The helical site on this DUF6165 family protein from Alphaproteobacteria poses a problem of mixed chemistry. Leucine, valine and isoleucine side chains lie among arginines and acidic residues, beside a loop with exposed backbone groups. A binder has to cover the nonpolar surface without leaving polar groups buried and unpaired.

Target sequence: MRLKIDVSPGEVIDKLVILSIKAAHIDAADKLAHVRREMAALEEVVGPVVRGHDALPPLIAELREINQALWDIEDALRVHEGKADFGPDFVARARLVYQTNDRRAAVKAKINDLLGSDIAEQKAYSV

The binder is a nanobody that starts as: QVKLEESGGGLVQAGGSLRLSCAASERLFRTSVFAWFRQAPGAEREFVAVIRWNGASTYYADSVKGRFTISRDNAKVTVYLQMNNLKREDTAVYFCAVQLLFFGYFGESYFDYWGQGTQVTVSS

A model of the two together, with the target as the first chain:
């Protein structure tokens, strides 16, 4: 079943970045192929609206760094959880999740502003 | 750190052949798009060829179509450029580049990582 919803281009790009990080951690060929097919579908959807924007690649790179940091922080928190180690280091890392998510939201907003401004020739989103 | 290493450049006579290699150092590149660009002295860097992660989706600049073949070894994350029937106008520094997300666009600003380049010189 396929559903259609209105989403921001920043949300689609964020999902693509997360999938690319996920793909780097998959060894099983069938699982990797599944993730790649999902990525290709999203790339096709967002591709027409992102082409030719020279300011966009640095924002995508920043979003990827942020999502990689979140991935690494969450891995570290799982190690703390497995040891029942909830001291100052755990608290510091948990606070980093919120701070890093604030950065992620800010970059997604910049992406939406950039693409919304350029797409305000209007046809891409209203279609 | 992401690292792309080109090799196989050198001096060759017109009509000859060379094979360039681009080795990547990170597993992430198995899911990426690889391209070759080239830059002649005093010119802008130009697109040469691209290959997607599946190895079957390739595209070539008109100036090299039929003479150059791009391929990849997914296990090694190594990309090759076989260059046949070389001409003087093929003289350039050749760069390997990676695009982590592919939006159907070959603009160099959308390539995330670049190699140092390898010199190809075609003599008459």
């Amino acid at each position: 079943m396929r559903l259609k919803i209105d989403v921001s281009p920043g949300e689609v790009i964020d999902k693509l970045v997360i999938l690319s990080i996920k793909a780097a951690h998959i060894d099983a060929a069938d699982k990797l192929a599944h993730v790649r097919r999902e990525m290709a579908a999203l790339e096709e959807v967002v591709g027409p609206v992102v082409r030719g924007h020279d300011a966009l690649p640095p924002l995508i790179a920043e979003l990827r760094e942020i999502n990689q940091a979140l991935w690494d922080i969450e891995d570290a928190l799982r190690v703390h959880e497995g040891k029942a180690d909830f001291g100052p280091d755990f608290v510091a890392r948990a606070r980093l999740v919120y701070q890093t998510n604030d950065r992620r939201a800010a970059v997604k907003a910049k992406i939406n502003d950039l693409l919304g401004s350029d797409i305000a020739e209007q046809k891409a989103y209203s279609v | 750190q992401v690292k792309l290493e080109e090799s196989g450049g050198g001096l060759v006579q017109a009509g000859g052949s060379l094979r360039l290699s681009c080795a990547a150092s990170e597993r992430l590149f198995r899911t990426s798009v690889f391209a070759w660009f080239r830059q002649a002295p005093g010119a802008e860097r130009e697109f040469v060829a691209v290959i997607r992660w599946n190895g079957a989706s390739t595209y070539y600049a008109d100036s090299v179509k039929g003479r150059f073949t791009i391929s990849r070894d997914n296990a090694k994350v190594t990309v090759y450029l076989q260059m046949n029937n070389l001409k003087r106008e093929d003289t350039a520094v050749y760069f390997c580049a990676v695009q982590l997300l592919f939006f159907g666009y070959f603009g160099e600003s959308y390539f995330d990582y670049w190699g140092q380049g390898t010199q190809v010189t075609v003599s008459s």

All structures and binding outcomes here are computed predictions, and none comes from an experiment. Residues are numbered sequentially along each chain, not by an antibody convention. Each mutant is built on the best design so far, called the working design, and compared with it.

Y110D changes a tyrosine in the binder's CDR3 loop that hydrogen-bonds to the backbone of target Val50 and His53 and rests against Leu56 and Pro57. The substitution is predicted to hurt binding severely. No reliable bound arrangement emerges, plausibly because aspartate is too short to reach the same backbone groups and brings charge to a nonpolar surface.

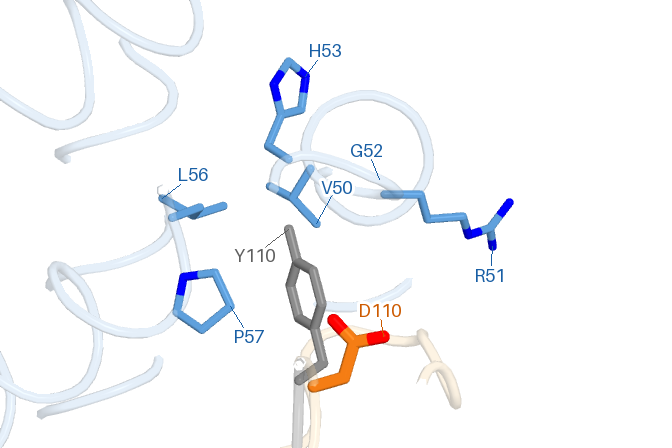
Y110D laid onto the earlier pose near target Val50, His53, Leu56 and Pro57, with the old side chain gray, the new one orange and target residues blue. Each close-up shows one of several predicted models, with close polar atoms joined by dashes; the description keeps to bonds found in a majority of the models.

R27K/T31S/L101I alters two loops. In CDR1, Arg27 forms a salt bridge with target Asp27 and Thr31 touches target Ala23, while in CDR3, Leu101 meets target Leu16. This mutant outperforms the starting sequence in predicted binding and becomes the working design.

Lys27 now lies against target Ala24, Ser31 adds a backbone hydrogen bond to target Arg36, and Ile101 reaches target Val17 and Glu43 as well as Leu16. Binder Arg30 picks up target Leu32, although hydrogen bonds to target Arg51 and Asp54 disappear. Better overall fit may explain the gain, but no single substitution can be credited.

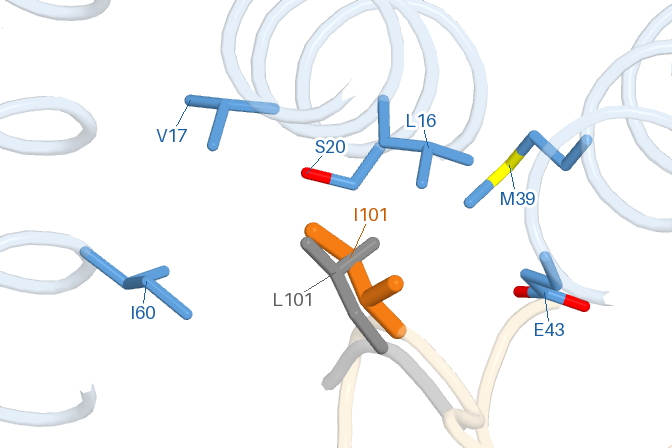
L101I among target Leu16, Val17 and Glu43.

L100K/I101V/Y110A replaces Leu100, which leans on target Arg64, together with Ile101 beside target Leu16, Val17 and Glu43, and Tyr110 at target Val50, His53 and Pro57. Following these substitutions, computed binding is sharply reduced, and the binder cannot be placed with confidence. Losing the tyrosine may be enough, though the three effects cannot be separated.

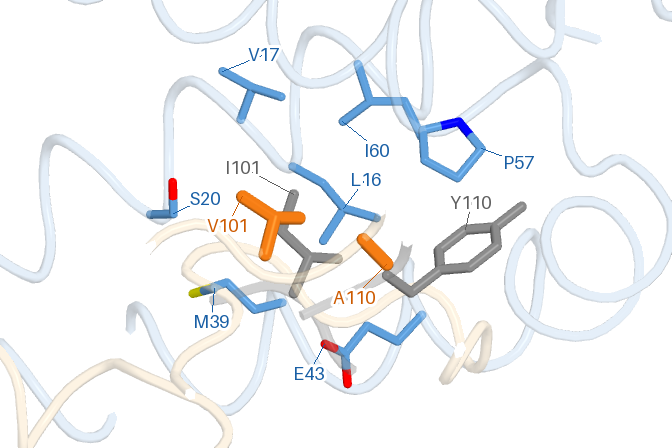
I101V and Y110A with target Leu16, Val17, Glu43 and Pro57.

F103L swaps the CDR3 ring that covers target Val46, Val50 and Ile60. The mutant's modelled grip is looser than before. Leucine retains only target Val50, suggesting that this patch needs a broad side chain as well as a hydrophobic one.

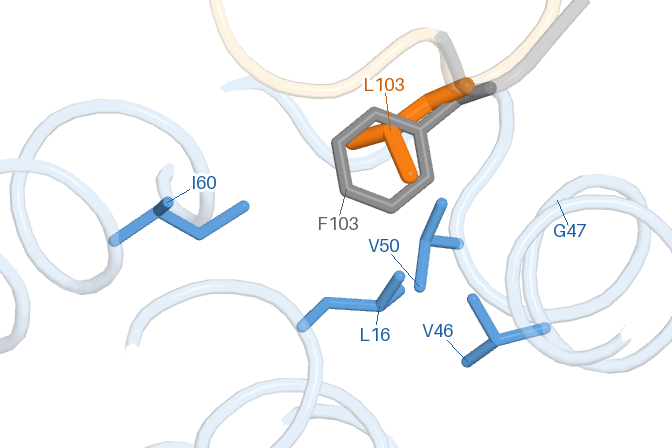
F103L beside target Val46, Val50 and Ile60.

Y105E puts an acid in place of the CDR3 tyrosine lying against target Arg51. In the calculation, this hurts binding. Glu105 still touches that arginine but forms no salt bridge. Binder Phe103 regains a backbone hydrogen bond to it, while Arg30 loses target Leu32 and Tyr110 loses its bond to target His53. Those losses may outweigh the gain.

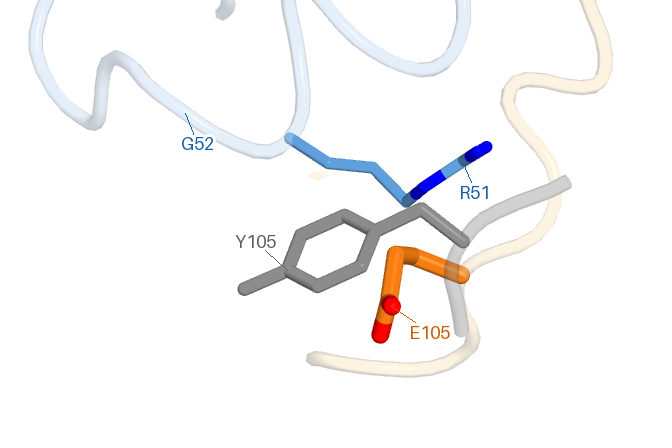
Y105E next to target Arg51 and Gly52.

Y110E exchanges the tyrosine at target Val50, His53 and Pro57 for glutamate. This binder is predicted to underperform the working design by a wide margin, with no dependable pose. The extra reach over aspartate apparently cannot replace a ring and its hydrogen-bond-donating hydroxyl.

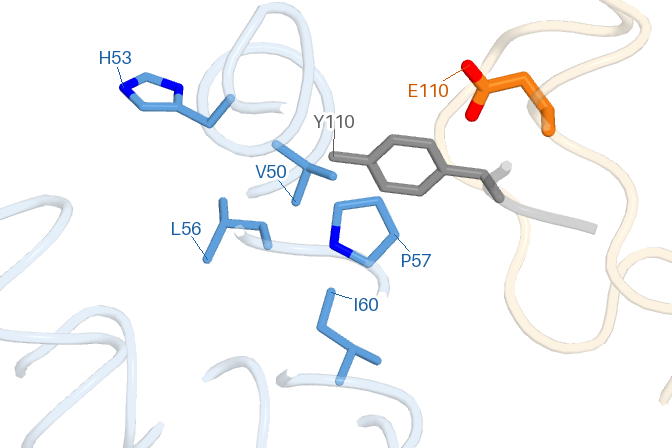
Y110E with target Val50, His53 and Pro57.

F102K changes a CDR3 residue whose contact is a backbone hydrogen bond with target Glu43. Following the substitution, predicted binding is greatly reduced, and no convincing complex forms. Lysine looks like a natural partner for glutamate, but the phenyl ring may be needed to hold the loop in shape.

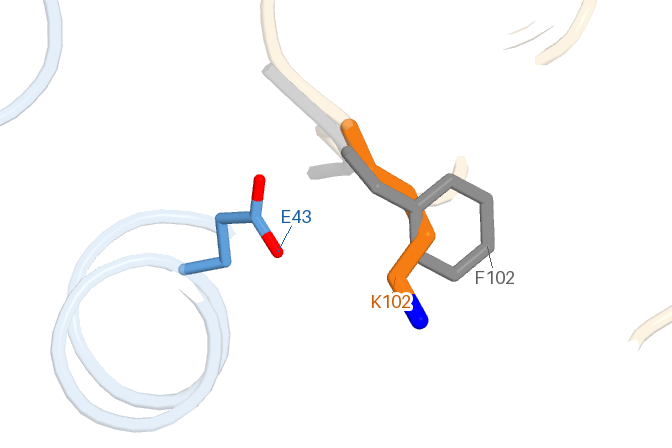
F102K beside target Glu43.

Y110M gives target Val50, His53 and Pro57 a flexible, nonpolar neighbour instead of tyrosine. The expected grip is far looser, and the binder's placement becomes uncertain. Since methionine is neutral, unwanted charge cannot be the whole explanation at this position. Tyrosine's combination of rigid ring and hydroxyl probably matters.

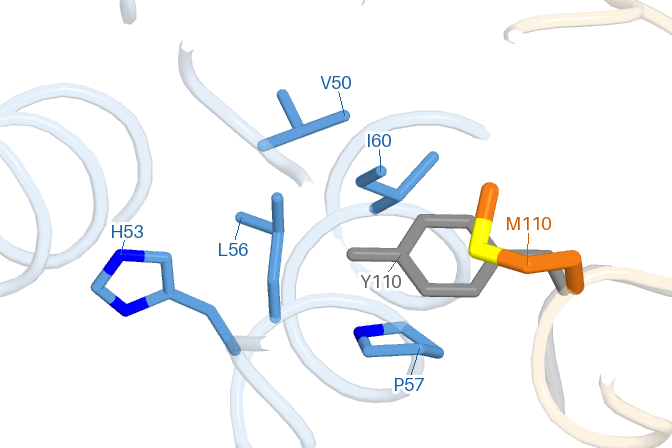
Y110M laid onto the earlier pose near target Val50, His53 and Pro57.

S31R enlarges the CDR1 serine that touches target Ala23 and makes a backbone hydrogen bond with target Arg36. The change hurts modelled binding. Arg31 finds no lasting partner and the binder shifts, losing contacts with target Ala24, Leu32 and His53. A long cation probably fits poorly so near the target's own arginine.

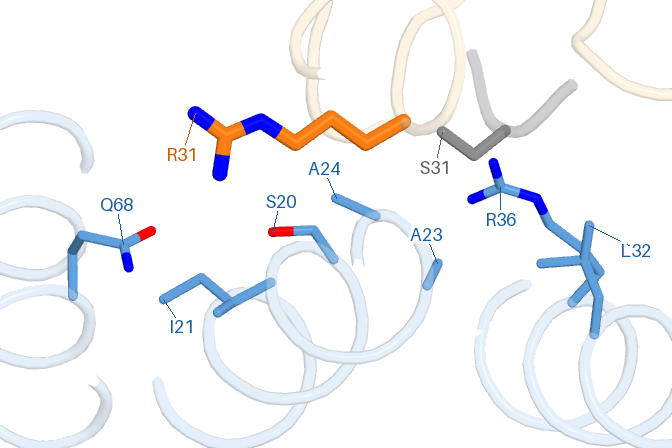
S31R among target Ala23, Ala24, Leu32 and Arg36.

V33S alters a CDR1 valine that has no persistent contact with the target. The mutant outperforms the working design in predicted binding and takes its place. Ser33 makes no steady contact either, so the contacts do not explain the gain. An indirect effect on loop conformation is one possibility.

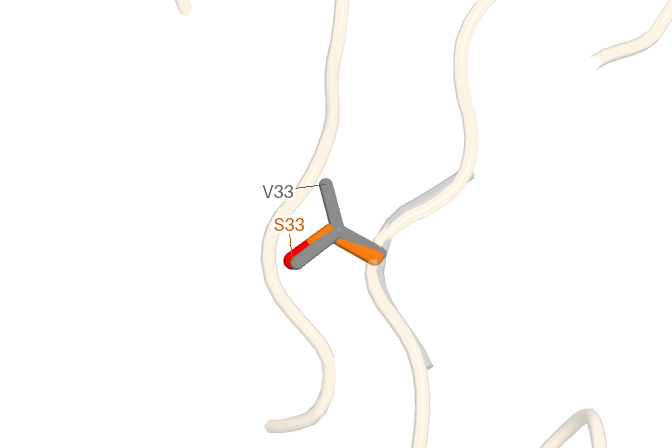
V33S, with no target residue near enough to draw.

I101L restores the original leucine where isoleucine touches target Leu16, Val17 and Glu43. Computed binding is essentially unaltered, and Ile101 stays. Leucine keeps only target Leu16 and Ser31 loses target Ala23, but Phe103 spreads onto target Leu16 and Gly47, perhaps compensating. Either isomer seems to serve, which cautions against attributing the earlier triple mutant's gain to L101I.

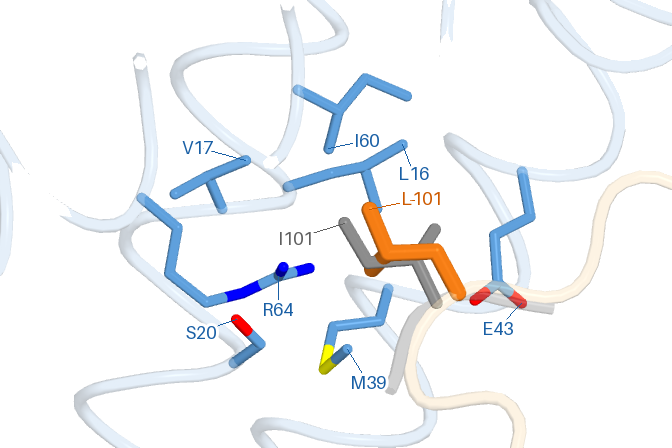
I101L with target Leu16, Val17 and Glu43.

K27N/F102K/Y110Q replaces Lys27, which by now both touches target Ala24 and pairs with target Asp27, along with Phe102 at target Glu43 and Tyr110 at target Val50, His53 and Pro57. The predicted grip is much looser, with no trustworthy pose. F102K alone has a similar effect, as do other replacements of Tyr110, so little can be learned about Asn27.

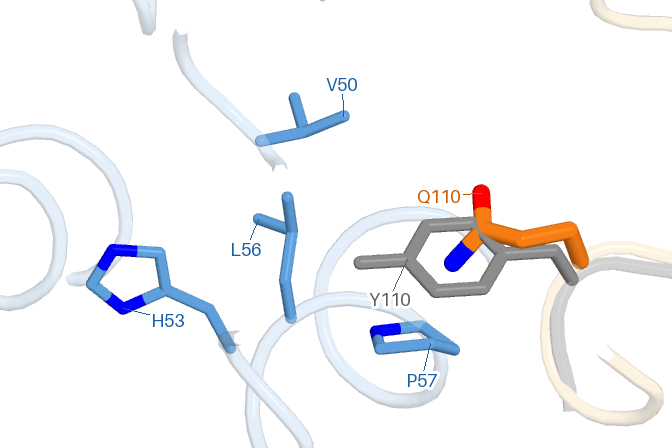
Y110Q laid onto the earlier pose near target Val50, His53, Leu56 and Pro57.

I101F introduces a ring where isoleucine meets target Leu16, Val17 and Glu43. This is predicted to hurt binding. Phe101 actually touches more of the target: Leu16, Val17, Ser20, Met39, Ile60 and Arg64. However, Tyr110 loses its hydrogen bond to target Val50, Ser109 leaves target Pro57, and the salt bridge to target Asp27 passes from Lys27 to Arg30. The added bulk seems to win local contacts by disturbing others.

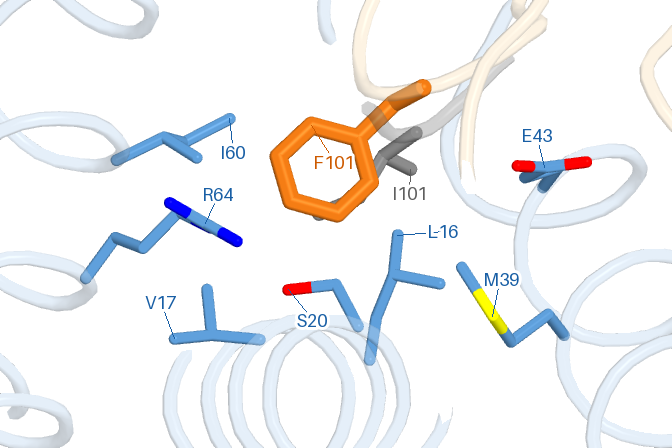
I101F among target Leu16, Val17, Ser20, Met39, Ile60 and Arg64.

W53G removes the CDR2 side chain that lies against target Arg36. In modelled binding, the mutant falls far below the working design and has no well-defined placement. Tryptophan offers arginine a broad, electron-rich face, whereas glycine offers none and may also loosen the loop.

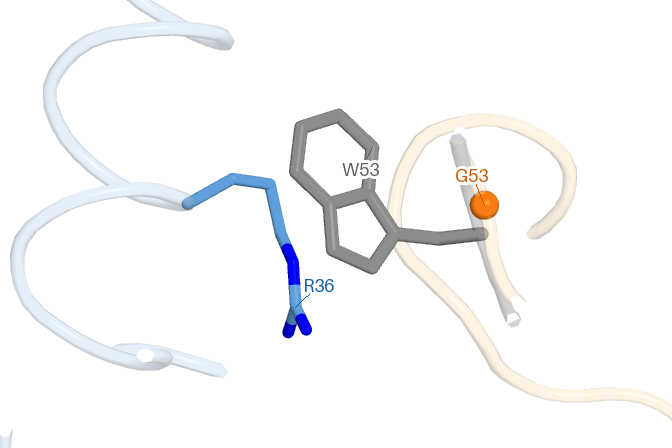
W53G laid onto the earlier pose beside target Arg36.

Y105E returns, now in the design carrying Ser33, where Tyr105 still rests against target Arg51. The predicted grip is tighter than before, and the substitution is kept. Glu105 maintains the arginine contact and adds a hydrogen bond to the backbone of target Gly52, without the losses seen earlier. That bond may explain the gain. The two Y105E mutants differ only at binder position 33, suggesting that a substitution's value can depend on a residue outside the interface.

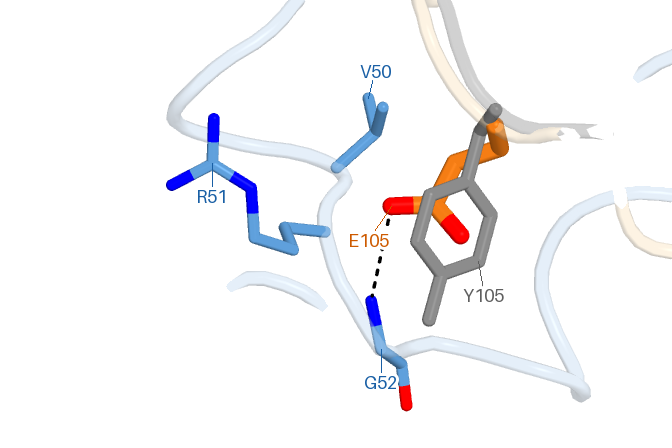
Y105E with target Val50, Arg51 and Gly52.

The best design overall carries R27K/T31S/V33S/L101I/Y105E. It is predicted to bind far better than the starting nanobody, although confidence in its modelled interface is only moderate.

Final sequence: QVKLEESGGGLVQAGGSLRLSCAASEKLFRSSSFAWFRQAPGAEREFVAVIRWNGASTYYADSVKGRFTISRDNAKVTVYLQMNNLKREDTAVYFCAVQLIFFGEFGESYFDYWGQGTQVTVSS

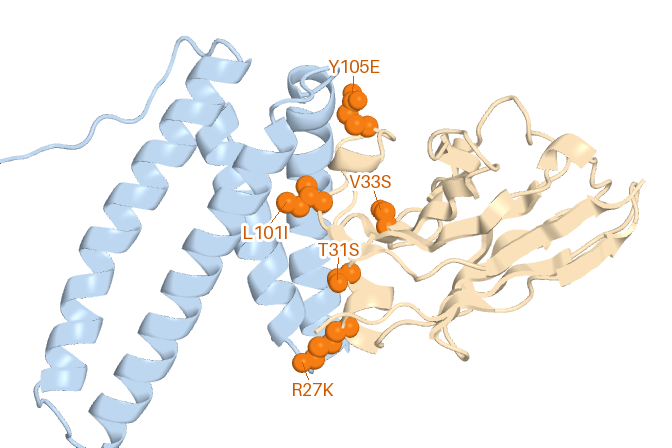
The final complex, with the target pale blue, the binder pale orange and side chains that differ from the start as orange spheres.

For this target, the predictions favor an interface built around the binder's aromatic residues. Tyr110 bonds to the backbone of target Val50 and His53, Phe103 covers target Val46, Val50 and Ile60, Phe102 sits at target Glu43, and Trp53 lies against target Arg36. Around them, the binder does best with a medium aliphatic side chain at 101, a small residue at 31 and serine at 33, with glutamate at 105 favored only alongside that serine. Salt bridges from Lys27 to target Asp27 and from Arg52 to target Glu43 are present, as is Leu100 against target Arg64, but none is tested in isolation. The predictions argue against trading the rings at 53, 102, 103 or 110 for smaller or charged side chains, against adding bulk at 31 or 101, and against assuming that an opposite charge nearby will yield a salt bridge.